# Tracing side-chain swaps in a minibinder against RNA polymerase subunit omega

The target was DNA-directed RNA polymerase subunit omega, from Clostridia.

Target sequence: MITMMVKPTVVELLKRVDNRFELVIAVSKRARQIAAGSEILTDVDEEAPVTLAANEIAEGKVKVVC

Starting minibinder: SNPNTVVINIFGPDGGPAPPGGPPYPVAYFLELIREAKKEKGISKRQRRLLKRTALRLLRSMSDKDSPEWKEALREAKSL

Here is the predicted structure of the unmutated complex.
């Protein structure tokens, strides 16, 4: 069975986002969208919007811009 | 171009408030992310204020505000 990263490390997330401030902002904004009912872009077996958002970022499904 | 990609603009508008209530959040992971962000250097006061406001808005939308982890996350976010 495929092993998915359930709670991506900061190191993994920093491969997708330039720094830890942008990371927290992106996770927070995306988690709010998910909690509001937006379509989830990852298949991981998680319920928490923060964890779902982090996995989406780690998978390259979220593009962070300034 | 990936049609299944969401774009997050760091300076873009926050959406409306998240729905109140809902199932408990595992806030410990978010706390870890906040603590990592406190190690970051070289951001402007505007970026720091945005981070603080954005993190606090998420925390205040959570249903489990009595847990030690939530209270610690709130303290950490307030000191951003």
């Amino acid at each position: 069975m495929i092993t998915m990263m359930v709670k991506p490390t900061v190191v993994e997330l920093l491969k997708r986002v330039d720094n830890r401030f942008e990371l927290v902002i992106a996770v927070s904004k995306r988690a709010r969208q998910i909690a509001a009912g937006s379509e989830i872009l990852t298949d991981v077996d998680e319920e928490a919007p923060v964890t779902l958002a982090a996995n989406e970022i780690a998978e390259g499904k979220v593009k962070v811009v300034c | 171009s990936n049609p299944n990609t969401v774009v997050i603009n760091i300076f873009g508008p926050d959406g409306g408030p998240a729905p109140p209530g809902g199932p408990p959040y595992p806030v410990a992971y978010f706390l870890e992310l906040i603590r990592e962000a406190k190690k970051e250097k070289g951001i402007s006061k505007r970026q720091r204020r945005l981070l603080k406001r954005t993190a606090l808005r998420l925390l205040r939308s959570m249903s489990d505000k009595d847990s030690p982890e939530w209270k610690e996350a709130l303290r950490e976010a307030k000191s951003l």

Every structure and binding outcome here was computed, with no measured affinity behind it.

## Trial 1: I8→R

The predicted consequence of I8→R was weaker binding. In the binder's strand, I8 had rested against target A26, K29, R30 and V62 while making backbone hydrogen bonds with K63 and V65. Arginine only grazed V65, and binder V6 lost its backbone bond to target K61. A long, positive side chain probably fitted poorly between the target's lysine and arginine, loosening the strand pairing.

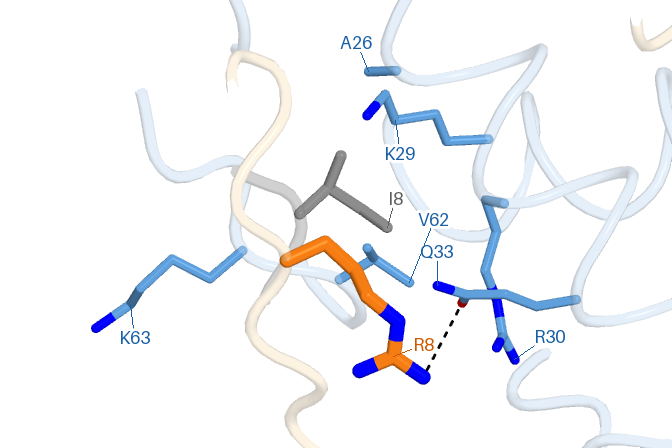
The I8→R swap near target A26, K29, R30 and V62, with the old side chain gray, the new one orange and target residues blue. Each close-up shows one of several predicted models, with close polar atoms joined by dashes; the discussion ignores those that don't recur across predictions.

## Trial 2: Y29→W

Per the model, binding fell sharply after Y29→W. From the binder's first helix, Y29 had touched target K7, P8, V50, T51 and A54 and hydrogen-bonded to the P8 backbone. Tryptophan kept V50 and A54 and reached L13, but lost the rest. The larger ring apparently could not reproduce tyrosine's fit or its hydroxyl bond.

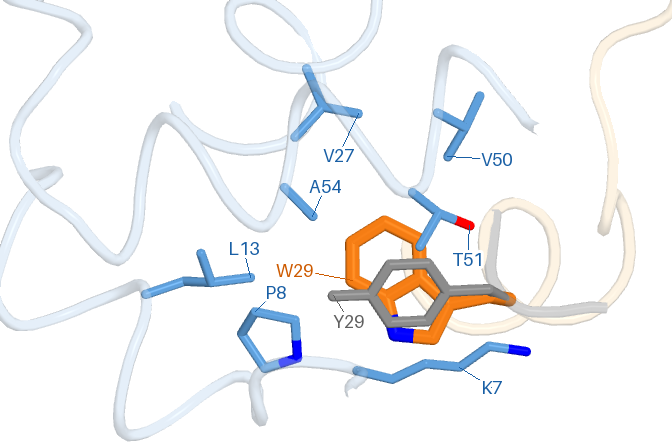
Y29→W among target K7, P8, L13, V50, T51 and A54.

## Trial 3: I10→V, Y29→F and T54→V

With I10→V, Y29→F and T54→V applied, predicted binding was reduced. In the binder, V10 traded target V64 for C66, and V54 added target S28 and K29 to its I25 contact. F29 kept most of tyrosine's partners but lost P8 and the hydrogen bond. The missing hydroxyl was a plausible culprit, though the three effects could not be separated.

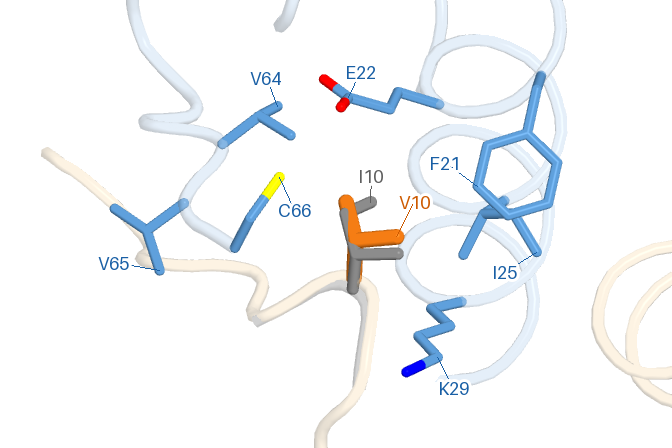
I10→V beside target E22, I25, V64 and C66.

## Trial 4: L33→Q

Relative to the running best, L33→Q made the modelled interaction much weaker. Leucine, in the binder's first helix, had lain against target V27. Glutamine instead met target M1, F21 and V24 and hydrogen-bonded to the M1 backbone. The binder settled differently, losing contacts with target A48, P49 and V64, which suggested that a polar amide was unwelcome on this hydrophobic face.

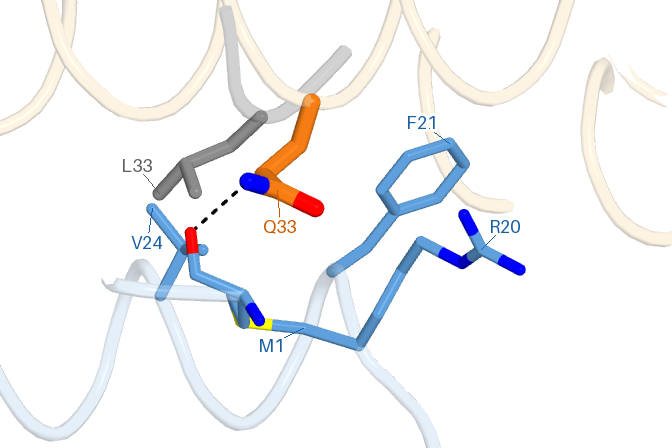
L33→Q near target M1, F21 and V24, with the old binder overlaid on the new pose.

## Trial 5: Y29→T

The Y29→T variant was predicted to perform far worse than the running best. Of tyrosine's target partners, threonine retained only V50. It had a hydroxyl, but presumably too short a reach to bond with P8 or fill the ring's space. With both tryptophan and threonine failing, the site seemed to favor tyrosine's particular geometry.

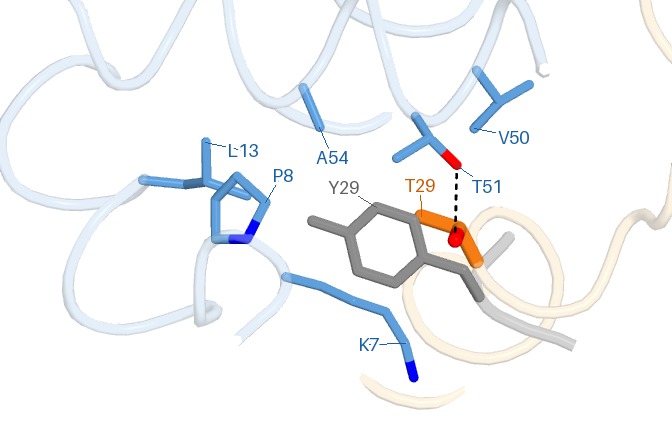
Y29→T with target K7, P8, V50, T51 and A54.

## Trial 6: G16→P

G16→P left predicted binding about where it was. This binder loop residue hydrogen-bonded to target R32 through its backbone, and proline kept that bond. The loop evidently accommodated the ring without benefiting from it, and the starting design remained the running best.

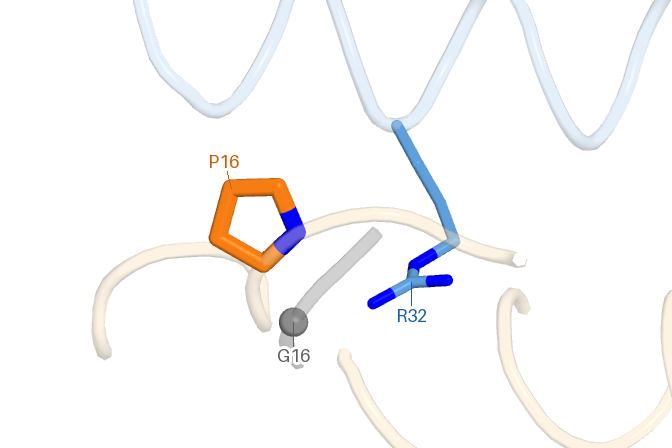
G16→P next to target R32.

## Trial 7: A55→V

Per the model, binding moved upward after A55→V. Alanine, in the binder's second helix, had just brushed target S28, and valine brushed V24 as well. Among other rearrangements, binder I10 gained target F21, and binder A37 moved from target R20 to V24. The added bulk may have seated the helices better, although such light direct contact hardly explained the gain. This variant became the running best.

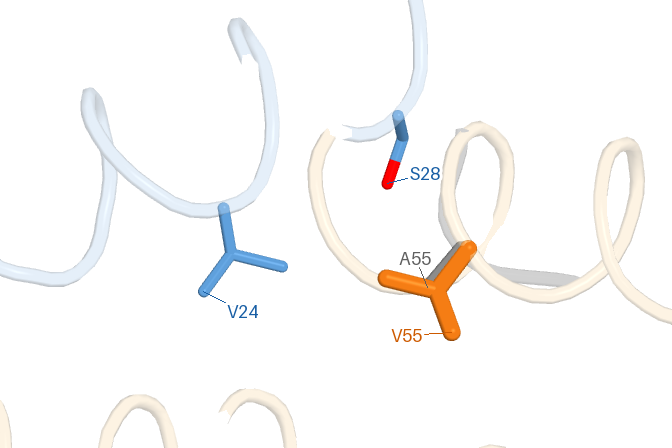
A55→V beside target V24 and S28.

## Trial 8: N4→Q, I8→W and P19→F

With N4→Q, I8→W and P19→F applied, predicted binding was greatly reduced. Binder W8 kept only target K29 and lost the backbone bonds to K63 and V65. In the binder's loops, Q4 gave up faint contacts with target L41 and K61, while F19 merely grazed A35 where proline had lain against A35 and A36. The broken strand pairing echoed trial 1, making the bulky tryptophan a suspect without proving it responsible.

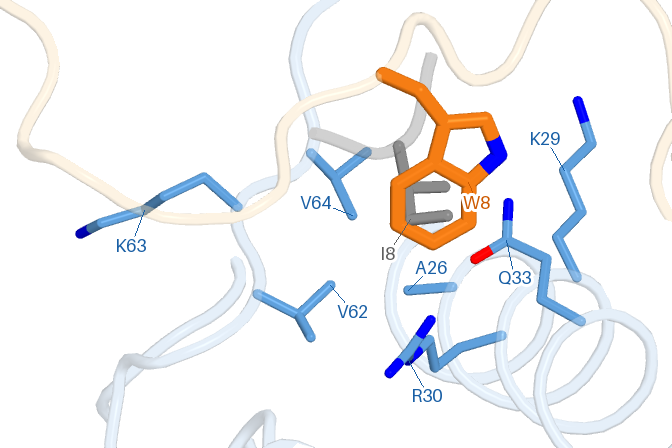
I8→W amid target A26, K29, R30, V62 and K63.

## Trial 9: S61→D

Relative to the running best, S61→D weakened the modelled interaction. Serine, in the binder's second helix, had made no lasting target contact, and aspartate formed a salt bridge with target R32. However, binder I10 lost its backbone hydrogen bond to target K29. The new charge pair may not have repaid that loss and the cost of shedding water.

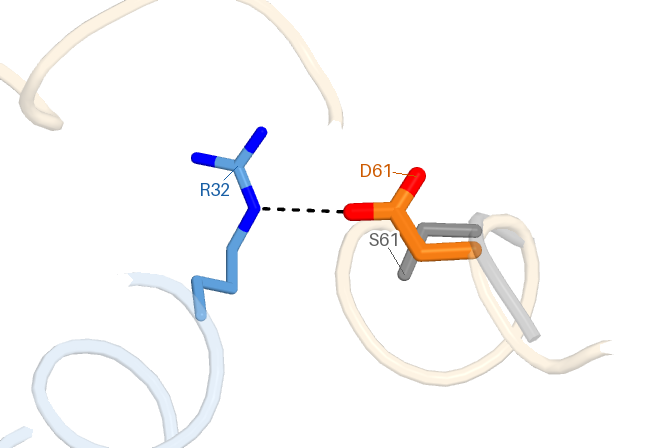
S61→D facing target R32.

## Trial 10: G16→A

The G16→A variant was computed to bind less well than the running best. Alanine preserved the backbone bond to target R32, so the contacts offered no explanation. Since proline had been tolerated here, a simple need for glycine did not fit either.

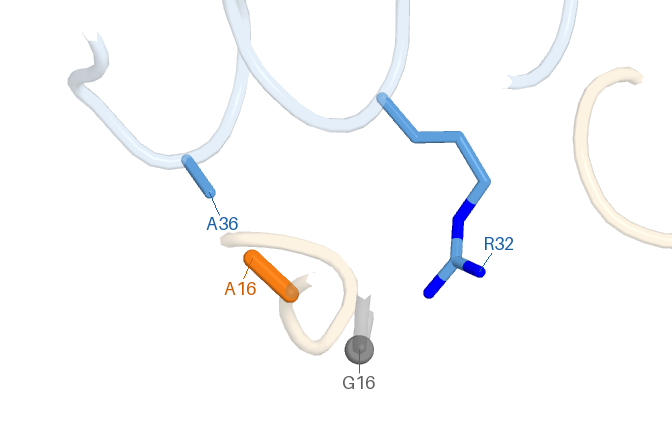
G16→A near target R32 and A36.

## Trial 11: A18→F

The expected consequence of A18→F was weakened binding. Like alanine, phenylalanine in this binder loop only skimmed target R32. Binder D14 gained contact with R32, but binder P19 lost target A36. The ring seemed to disturb the loop without finding a surface to cover.

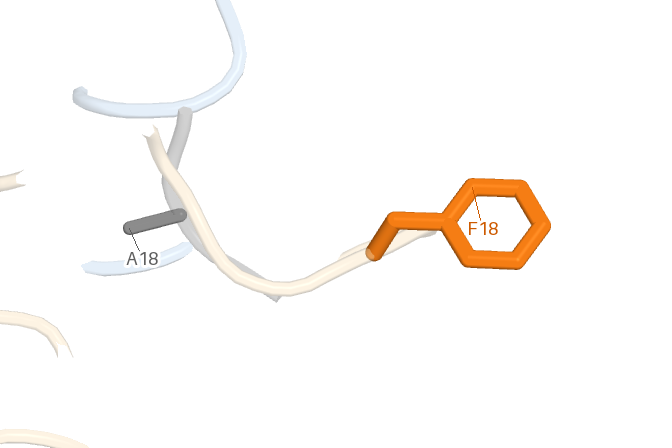
A18→F, with the old binder overlaid on the new pose and no target residue near enough to draw.

## Trial 12: I10→V, A18→P and P26→G

Per the model, binding rose after I10→V, A18→P and P26→G. Binder V10 again exchanged target V64 for C66 while keeping its backbone bonds. Binder P18 settled against target A35 and A36, and G26 lightly touched target A48 and V50. Next door, binder Y25 gained a backbone hydrogen bond with target V50, and binder P23 reached target E47.

Proline may have stiffened one part of the loop while glycine freed another. No swap could be credited alone, and I10→V had also appeared in the losing trial 3. All three joined A55→V in the running best.

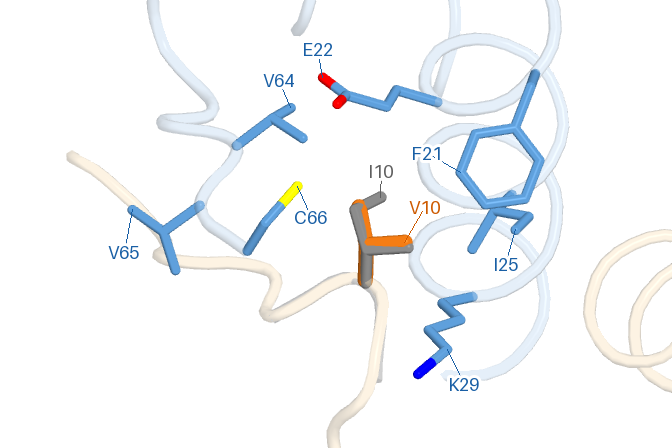
I10→V among target F21, E22, I25, V64 and C66.

## Trial 13: T5→H, E36→K and Q47→M

With T5→H, E36→K and Q47→M applied, predicted binding dropped steeply. Binder E36 had touched target V10 and formed a salt bridge with target R20, whereas lysine put a positive charge beside that arginine. Binder H5 stayed peripheral, and M47 added target E22 and I25 to its F21 contact. The binder also changed position, with P18 leaving target A35 and A36. Repulsion was a likely contributor, but was not tested alone.

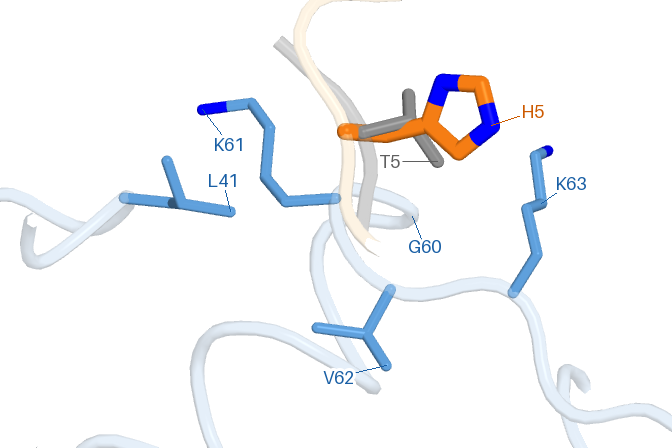
T5→H near target L41, K61 and K63.

## Trial 14: P23→D

Relative to the running best, P23→D made the computed interaction weaker. The binder's proline had rested against target E47, while aspartate found no stable partner. Binder G15 lost its backbone bond to target R32, and P18 lost target A35 and A36. Removing proline's constraint and placing an acid near a glutamate could both have unsettled the loop.

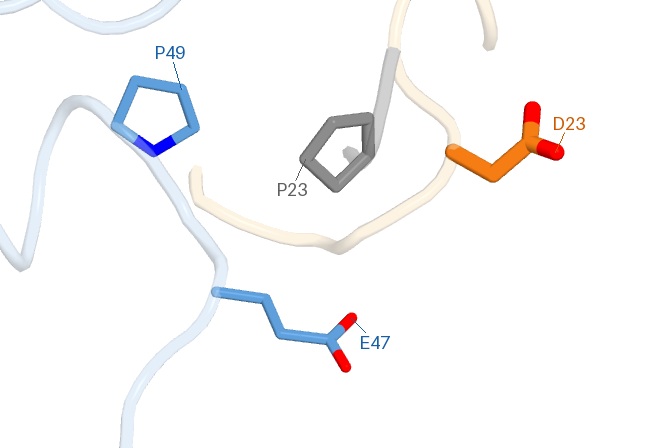
P23→D near target E47 and P49.

## Trial 15: V6→I

In the prediction, the V6→I variant performed on par with the running best. Isoleucine kept the binder strand's contacts with target R30 and L41 and its backbone bonds with K61 and K63, and added V62. Either branched side chain seemed adequate, and valine was retained.

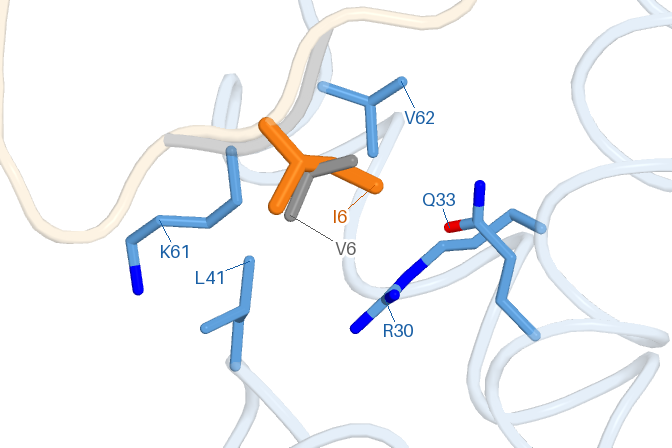
V6→I against target R30, L41, K61 and V62.

## Trial 16: G26→D

G26→D was predicted to preserve binding. Aspartate replaced the binder glycine's faint contacts with a salt bridge to target K7. Meanwhile, binder Y25 lost target A35 and its backbone bond with V50, and binder S61 lost a hydrogen bond to target R32. Gains and losses may have cancelled, and glycine stayed.

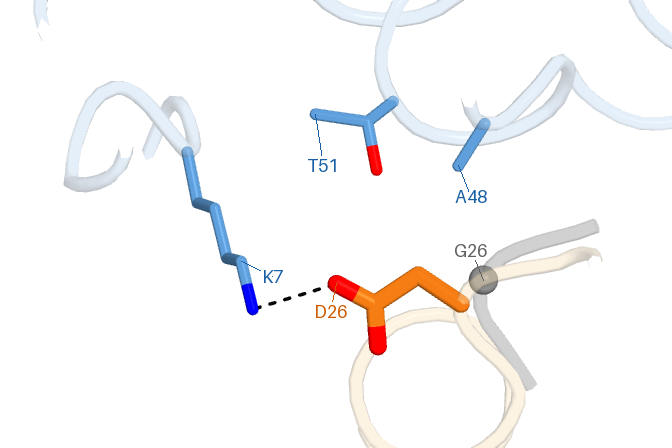
G26→D with target K7, A48 and T51.

## Trial 17: R57→N

Per the model, binding moved neither up nor down after R57→N. Arginine, in the binder's second helix, had only glanced off target R32, and the asparagine variant made a backbone hydrogen bond to it. Removing the nearby positive charge apparently mattered little, and the swap was not carried forward.

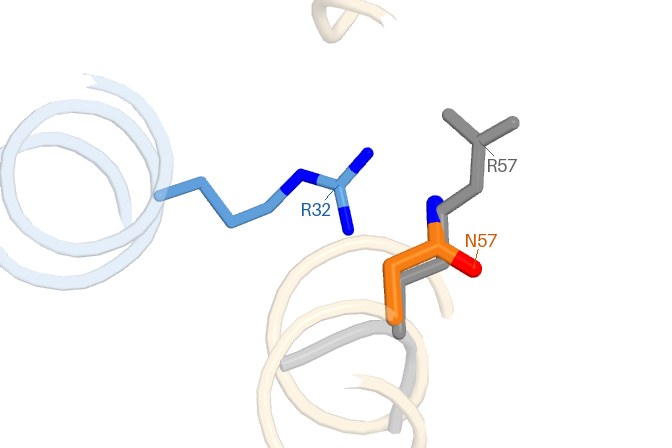
R57→N beside target R32.

## Trial 18: V6→Y, L33→I and M62→I

With V6→Y, L33→I and M62→I applied, predicted binding was far poorer. Binder Y6 retained valine's contacts, but I33 touched target V24 instead of V27, and I62 lost a faint contact with target V50. Hydrogen bonds from binder G15 and S61 to target R32 also disappeared. Position 33 leaving V27 recalled trial 4, though any of the swaps could have contributed.

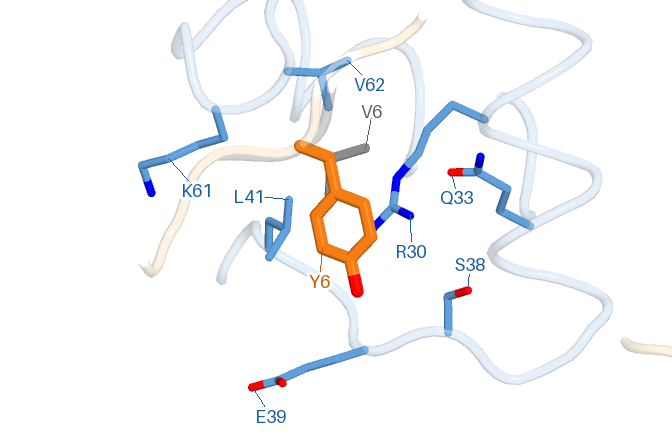
V6→Y near target R30, L41, K61 and V62.

## The resulting design

The best design came from trial 12 and carried I10→V, A18→P, P26→G and A55→V. It was predicted to bind far better than the start, with a confidently modelled interface.

Final sequence: SNPNTVVINVFGPDGGPPPPGGPPYGVAYFLELIREAKKEKGISKRQRRLLKRTVLRLLRSMSDKDSPEWKEALREAKSL

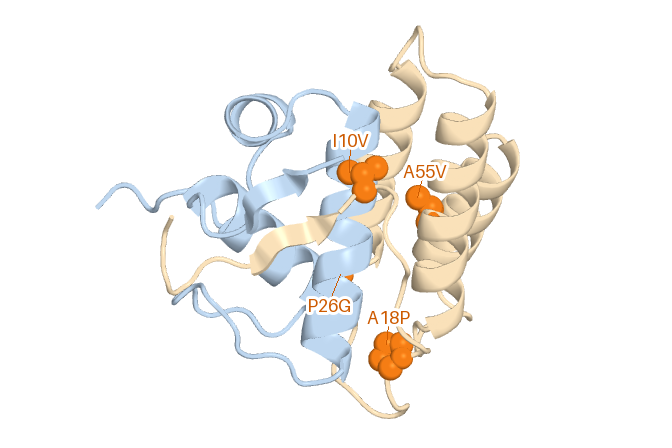
The final complex, with the target pale blue, the binder pale orange and the side chains changed from the start as orange spheres.

## What the target wants

The predictions favored a binder strand paired with the target's backbone at K61, K63 and V65. Valine or isoleucine served at binder position 6, and isoleucine suited position 8. Arginine at 8 broke the pairing, as did a combination containing tryptophan there.

In the first helix, the models favored tyrosine at 29, with its ring against target V50, T51 and A54 and its hydroxyl bonded to P8. They also favored leucine at 33 against target V27, and probably an acid at 36, which joined binder E40 in pairing with target R20. In the second helix, L50, L51 and L58 covered the target surface from F21 to R32, and valine improved on alanine at 55.

The long binder loop did best with proline at 23 and with V10, P18 and G26, a trio that succeeded as a set. The predictions argued against alanine at 16, phenylalanine at 18, aspartate at 23 or 61, tryptophan or threonine at 29, and glutamine at 33. New salt bridges at 26 and 61 brought no predicted gain, and both came at the expense of existing backbone hydrogen bonds, which seemed well worth protecting.